# Side-chain swaps in a minibinder against Enterocin A Immunity

The target is Enterocin A Immunity from Streptococcus: MRGLKWFSGGVERRREAIIILEELIQNIKCDSQLLPLKDILISYECELKKGSISIPYTLSRMNIEISNVLIENALHLSEIQSNQIKKLRELSNIRYGY

We start from this 94-residue minibinder: SPEEAERELRKELKPIVKKIAKRFNKAYKKFQKLNKKRAKVVKKIRKLDEEDEKERKKLEKIVRKLEKKLDKISKKMEKLMKKVSKVFDKLDAQ

Predicted structure:
Amino acid sequence: MRGLKWFSGGVERRREAIIILEELIQNIKCDSQLLPLKDILISYECELKKGSISIPYTLSRMNIEISNVLIENALHLSEIQSNQIKKLRELSNIRYGY
Amino acid sequence: SPEEAERELRKELKPIVKKIAKRFNKAYKKFQKLNKKRAKVVKKIRKLDEEDEKERKKLEKIVRKLEKKLDKISKKMEKLMKKVSKVFDKLDAQ
Repeated sequence: MRGLKWFSGGVERRREAIIILEELIQNIKCDSQLLPLKDILISYECELKKGSISIPYTLSRMNIEISNVLIENALHLSEIQSNQIKKLRELSNIRYGY
Repeated sequence: SPEEAERELRKELKPIVKKIAKRFNKAYKKFQKLNKKRAKVVKKIRKLDEEDEKERKKLEKIVRKLEKKLDKISKKMEKLMKKVSKVFDKLDAQ
């Protein structure tokens, strides 16, 4: 039977994602040009903290939506913010298990 | 101009990301449906007596077929997320 090994890393990824999200949200502060990004980050942080949903799916959706927001709003990130987003992308580089 | 190049890049990337999102959501819905079916069959296997070997083998074959389909969808979703990473790479190169 497969599945247990494939979900064993989800708790760790959830915790790391929340830490990165909190740091990124804090770095954005009150930058009104980045508000569309901040709003989705807060929404996904809330979803991750609830904790009962598929972590790989949540992270994947979040990264797709981050790319949408960056493109649609022509957002420009600082080097620090770009590195934080890169870390979030790396957390979603996982094989989907069951 | 740099501004014009950035505008053309966003124009190019916008439909790509929308397509990735659509394909990913469709694949995940299929994954969920098949995984629920798999979980039901696994539950049936757990309820079998040790003497029900013929039924166990039948149900295990069904699970293996479902797992093959789930693995294919999982690889598709993984490939879609790699495409998202390439979109980010292009945006960072600006």

However plausible they look, all the structures and binding effects here are computed, not measured.

1. Our first candidate is V17R, and we expect binding to fall far below that of the starting design. Val17, on the binder's first helix, rests against target Ile71. With arginine, we get no reliable picture of the complex, probably because a long, charged side chain suits this greasy contact poorly. We keep valine.

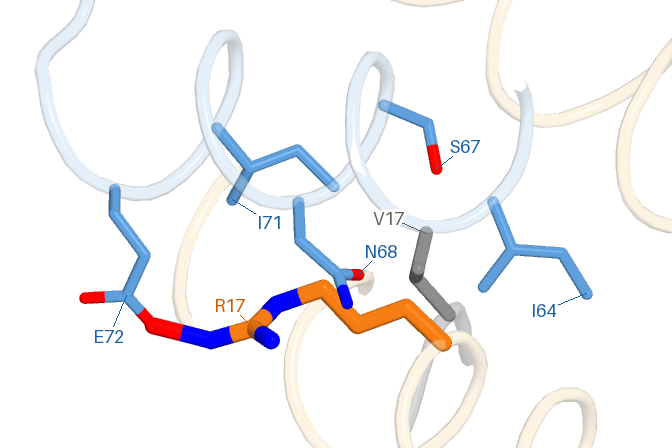
V17R near target Ile64, Ser67, Asn68, Ile71 and Glu72, with the old side chain gray, the new one orange and target residues blue. Here and below, any dashes link polar atoms that lie close in one sampled model; the discussion ignores those that don't recur across predictions.

2. Together, L13F, K18R, D71T and F88L leave the predicted hold far looser than at the start. Originally, binder Leu13 meets target Ile71, Lys18 grazes target Glu72, and Asp71 bonds with target Arg95 and Tyr98. Binder Phe88 nestles among target Ile66, Ser67, Leu70, Ile85 and Arg89. The candidate cannot be placed with confidence, and we cannot blame any single swap.

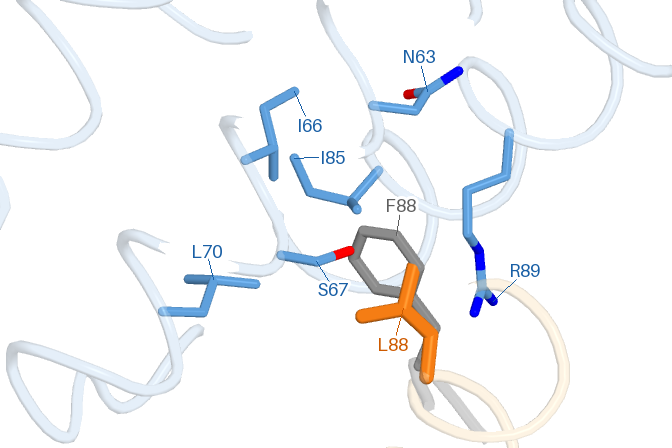
F88L among target Ile66, Ser67, Leu70, Ile85 and Arg89.

3. With F24L, computed binding comes out weaker than for the starting design. The first-helix ring spans target Tyr57, Ser60, Ile64 and Tyr96, whereas leucine reaches only Tyr57. The binder shifts, picking up target Trp6 and Phe7 but losing, among other contacts, its hydrogen bond to target His76. The broad ring seems to help seat the helix, and it stays.

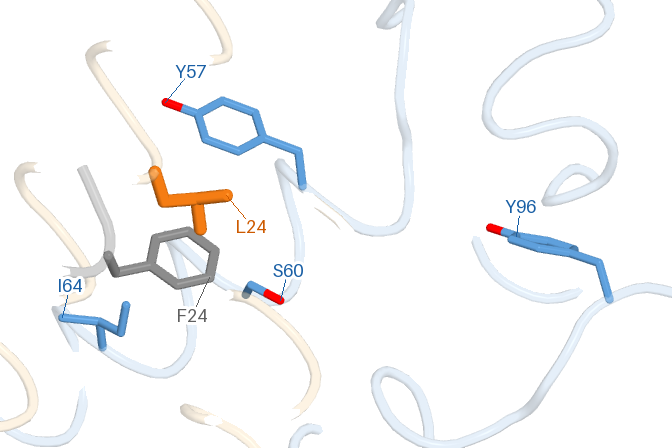
F24L beside target Tyr57, Ser60, Ile64 and Tyr96.

4. Next to the starting design, R38E is predicted to bind far worse. Arg38, on the first helix, lies against target Tyr98, the last residue of that chain. Glutamate gives no dependable arrangement to inspect, so we can only suspect that negative charge is unwelcome here.

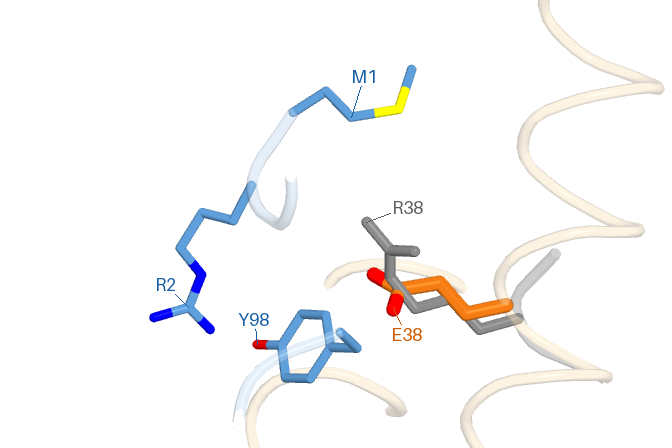
R38E laid onto the earlier design's pose, near target Met1, Arg2 and Tyr98.

5. The binder bearing N35L underperforms the starting design in the predictions. First-helix Asn35 only brushes target Tyr98, while leucine settles against target Phe7. However, binder Arg38 loses target Tyr98, and binder Asp89 loses its salt bridge to target Arg89. The added packing apparently fails to repay those losses.

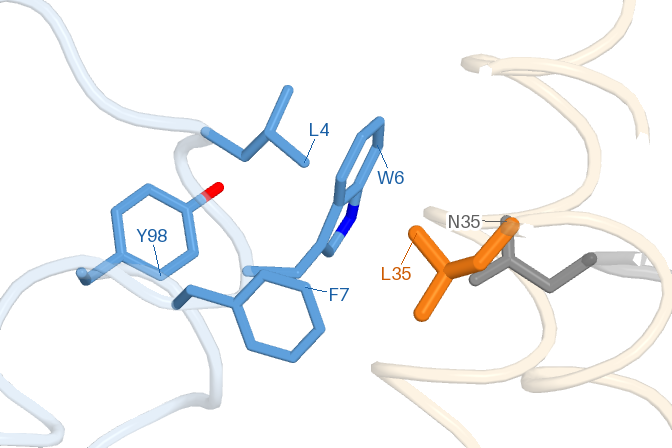
N35L near target Leu4, Trp6, Phe7 and Tyr98.

6. Our calculations indicate that V42L, E67D, L70R and M81L together strongly disfavor the complex, compared with the start. Binder Val42 has no lasting partner. On the second helix, Glu67 and Leu70 lean on target Tyr98, and Met81 covers target Ser60 and Ile64. Putting a charge in place of Leu70 might hurt, but without a trustworthy structure or separate swaps, we cannot tell.

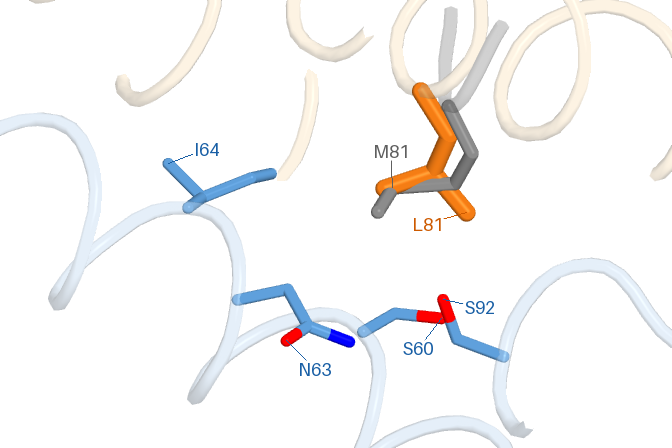
M81L near target Ser60, Asn63, Ile64 and Ser92.

7. Once we combine F24N, D71S, E78L and D92E, binding is expected to drop sharply, so the starting design stays. Binder Asp71 and Asp92 originally form salt bridges with target Arg95 and Arg89, respectively, while Glu78 skims target Ile94 and Arg95. No convincing complex emerges. Losing the binder's Phe24 ring is a reasonable suspect, given candidate 3.

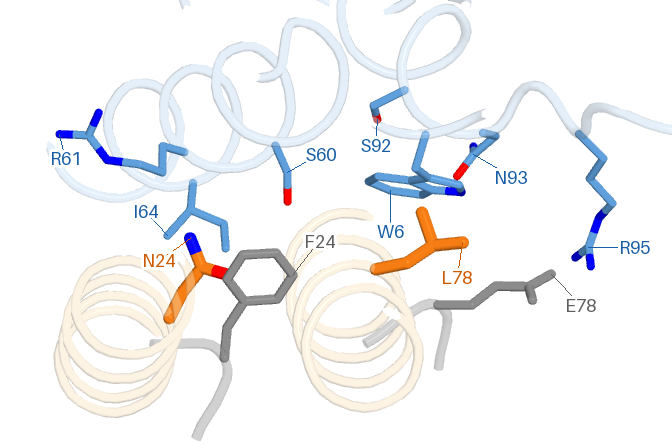
F24N and E78L with target Ser60, Arg61, Ile64, Asn93 and Arg95.

8. M77R leaves the modelled hold tighter than at the start. Methionine on the second helix touches target Tyr96. Arginine instead lies along target Pro56, Tyr57 and Ser60, hydrogen-bonding to Ser60 and the backbone of target Ser92. Its long stem and hydrogen-donating tip seem to suit this partly polar surface. Binder Ile20 also gains target Ile64, although some contacts with target Tyr96 and Tyr98 go. We carry this forward as the best design so far.

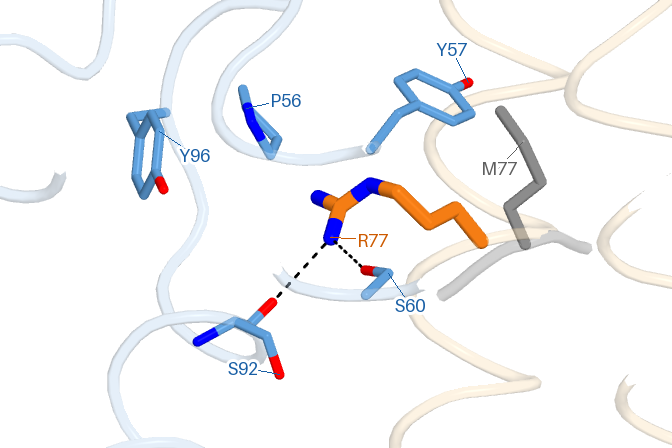
M77R among target Pro56, Tyr57, Ser60, Ser92 and Tyr96.

9. With E67W, predicted binding comes out about equal to the best design so far. Second-helix Glu67 scarcely reaches target Arg2, Gly3 and Tyr98, while tryptophan rests on Arg2 and Gly3. Extra contact with this end of the target seems to buy little, so we keep glutamate.

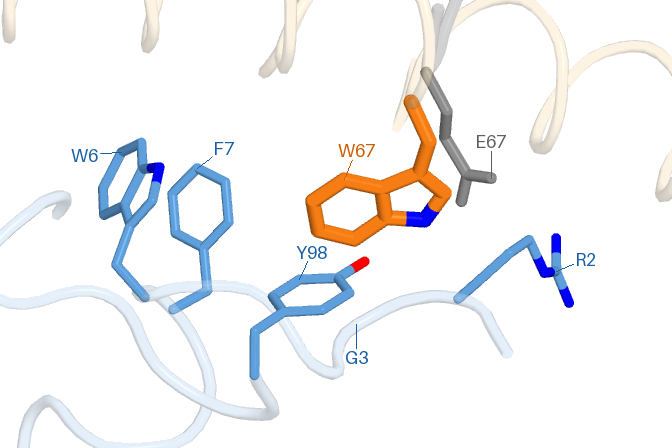
E67W near target Arg2, Gly3, Trp6, Phe7 and Tyr98.

10. Next to the best design so far, the candidate with I20Y, F31T, E67N and L70F is predicted to bind far worse. Beforehand, binder Ile20 touches target Ile64, and Phe31 covers target Ser54, Tyr57 and Tyr98. Binder Leu70 also meets Tyr98, while Glu67 is marginal. Crowding or the lost ring could matter, but we have no credible bound structure to decide from.

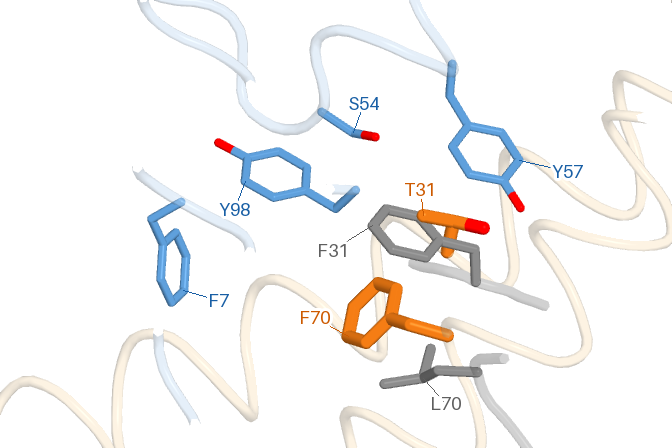
F31T and L70F near target Phe7, Ser54, Tyr57 and Tyr98.

11. The binder bearing E6D, I45L, E78L and S85A is computed to outperform the best design so far. On the second helix, Leu78 trades glutamate's salt bridge with target Arg95 for packing along target Asn93, Ile94 and Arg95. Binder Asp6 keeps the hydrogen bond to target His76, Leu45 makes no lasting contact, and Ala85 just grazes target Arg89. Binder Arg10 gains a hydrogen bond to the backbone of target Leu75, and binder Asp92 gains one to target Ser82. Leu78 is a tempting explanation, but it also appears in candidate 7 and is never tried alone. All four swaps go forward.

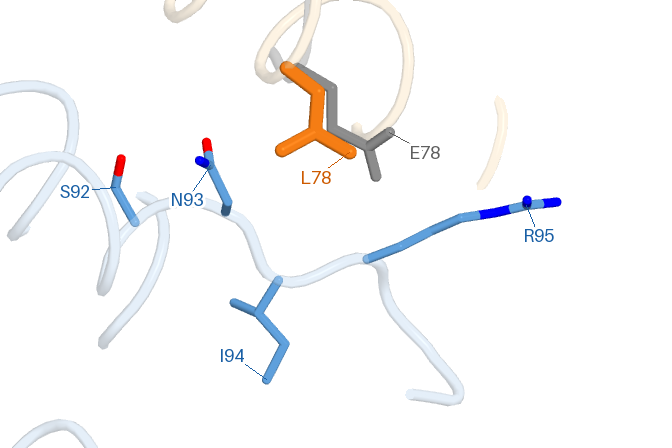
E78L beside target Ser92, Asn93, Ile94 and Arg95.

12. Our calculations indicate that R38V is roughly neutral toward complex formation on this new background. Arginine now rests on target Trp6, and valine finds neighboring Phe7 instead. We keep arginine, but its charge looks dispensable, suggesting that candidate 4 suffers mainly from introducing glutamate.

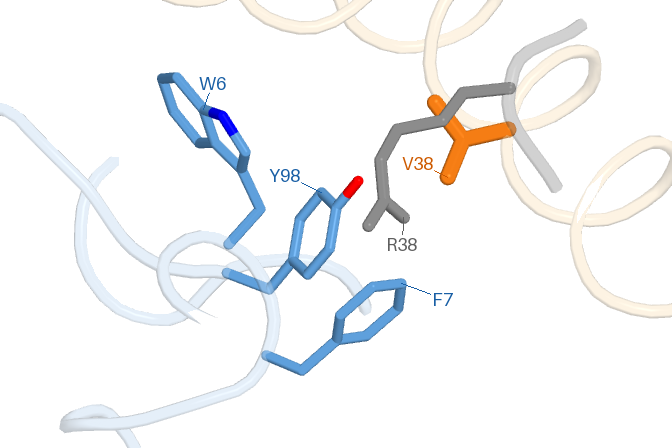
R38V near target Trp6, Phe7 and Tyr98.

13. Once we make L13I, F31Y, E60I and F88L, binding is expected to decrease relative to the best design so far. Binder Ile13 still meets target Ile71, Tyr31 adds a hydrogen bond to the backbone of target Tyr98, and Ile60 has no steady partner. Binder Leu88 keeps target Ser67 and Arg89 but loses Ile66, Leu70 and Ile85. That thinner packing may be the cost, though the swap is not isolated.

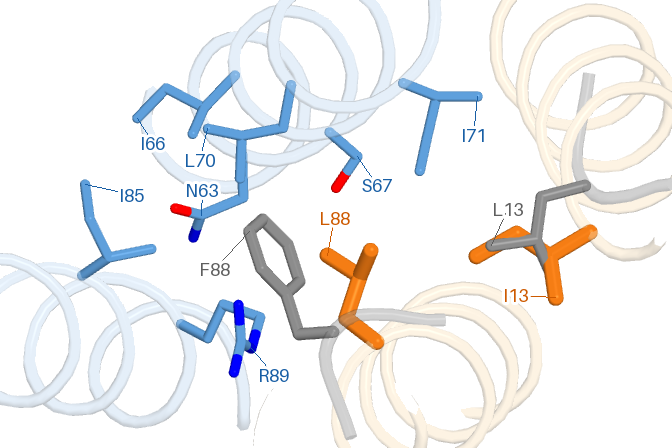
F88L and L13I with target Ile66, Ser67, Leu70, Ile71, Ile85 and Arg89.

14. R10E leaves the predicted hold far looser than in the best design so far. First-helix Arg10 lies on target Ala74 and hydrogen-bonds to the backbone of target Leu70 and Leu75. Glutamate cannot donate hydrogen bonds to backbone carbonyls, which may be why no well-defined complex appears.

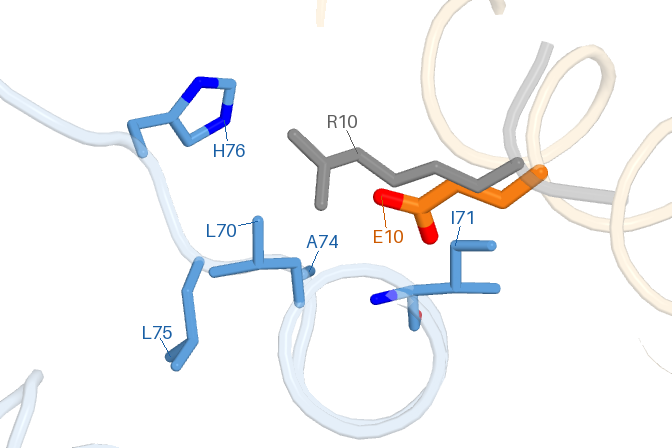
R10E laid onto the earlier design's pose, near target Leu70, Ala74, Leu75 and His76.

15. With Y28F, computed binding comes out about level with the best design so far. Either first-helix ring sits against target Tyr57, so the hydroxyl seems to add little. Tyrosine stays.

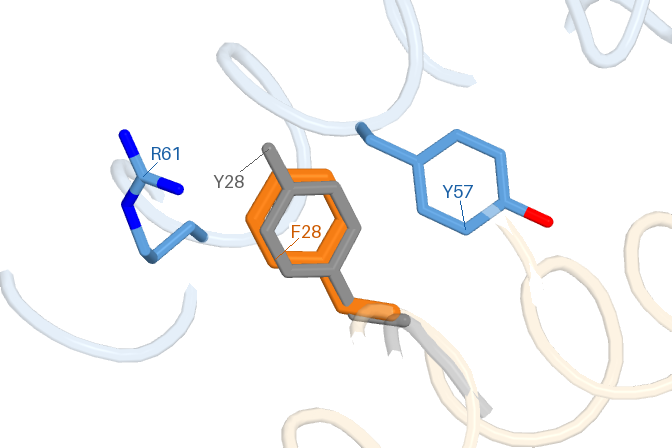
Y28F beside target Tyr57 and Arg61.

16. Next to the best design so far, the candidate with Y28F, L70Q, A85E and F88Q is predicted to bind about equally well. Binder Phe28 and Gln70 preserve contacts with target Tyr57 and Trp6, respectively, and Glu85 leans on target Arg89. Binder Gln88 replaces ring packing with hydrogen bonds to the target's Ser67, Arg89 and Asn63 backbone. Those bonds may compensate for the ring, but none of these swaps is kept.

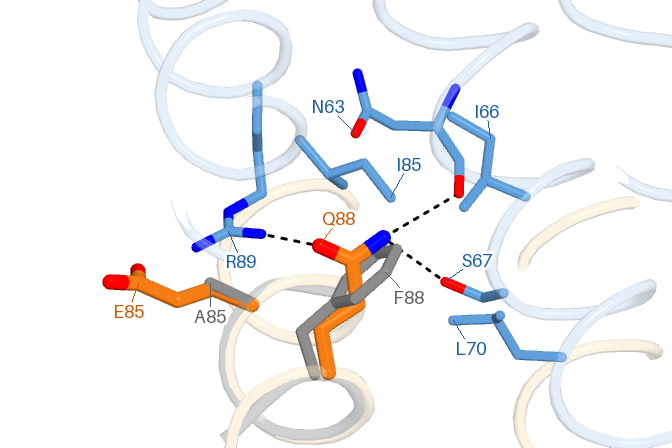
F88Q and A85E near target Asn63, Ser67, Ile85 and Arg89.

17. The binder bearing F88D performs much like the best design so far in the predictions. Now we see this second-helix position alone. Aspartate gives up target Ile66, Leu70 and Ile85, but hydrogen-bonds to target Ser67 and forms a salt bridge with target Arg89. The site apparently accepts either broad packing or matched polar bonds, and leucine offers neither. We retain phenylalanine.

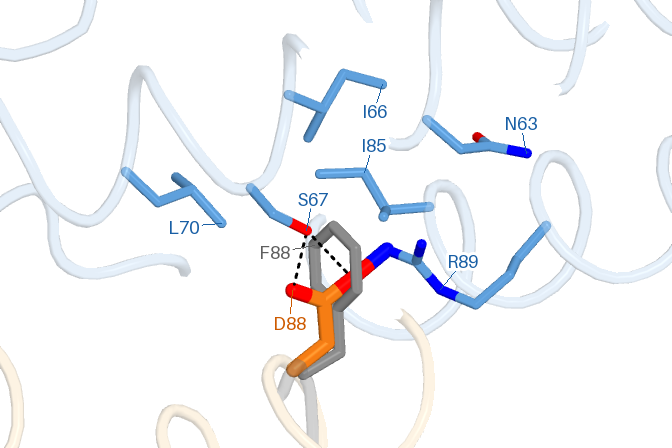
F88D among target Ile66, Ser67, Leu70, Ile85 and Arg89.

18. Our calculations indicate that D71N is about neutral toward complex formation, against the best design so far. On the second helix, aspartate's salt bridge with target Arg95 becomes a hydrogen bond from asparagine. A neutral polar partner seems sufficient, though aspartate stays.

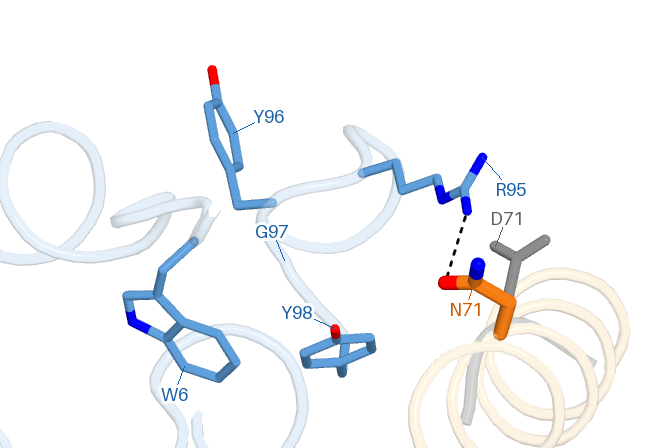
D71N near target Trp6, Arg95, Tyr96 and Tyr98.

Our overall best is candidate 11, carrying E6D, I45L, M77R, E78L and S85A. It is predicted to bind far better than the start, with a confidently modelled interface.

Here is its sequence: SPEEADRELRKELKPIVKKIAKRFNKAYKKFQKLNKKRAKVVKKLRKLDEEDEKERKKLEKIVRKLEKKLDKISKKRLKLMKKVAKVFDKLDAQ

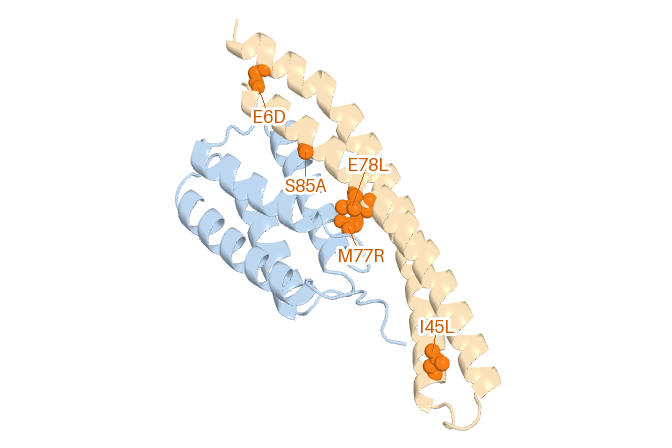
The whole final complex, with the target pale blue, the binder pale orange and side chains that differ from the start as orange spheres.

So what does this target want? On the binder's first helix, the predictions favor Arg10 donating hydrogen bonds to the target backbone, a compact hydrophobic residue at 17 against target Ile71, and a broad ring at 24 across target Tyr57 and Ile64. Either tyrosine or phenylalanine serves at binder position 28.

On the second helix, they favor Arg77 reaching target Ser60 and the Ser92 backbone. Binder Leu78 is supported only as part of a group. Position 71 accepts a charged or neutral polar partner for target Arg95, and position 88 takes either an aromatic ring or a polar group that engages target Ser67 and Arg89.

The predictions argue against glutamate at binder positions 10 and 38, arginine at 17, and leucine at 24 or 35. They also show no clear reward for simply adding bulk against the start of the target's chain.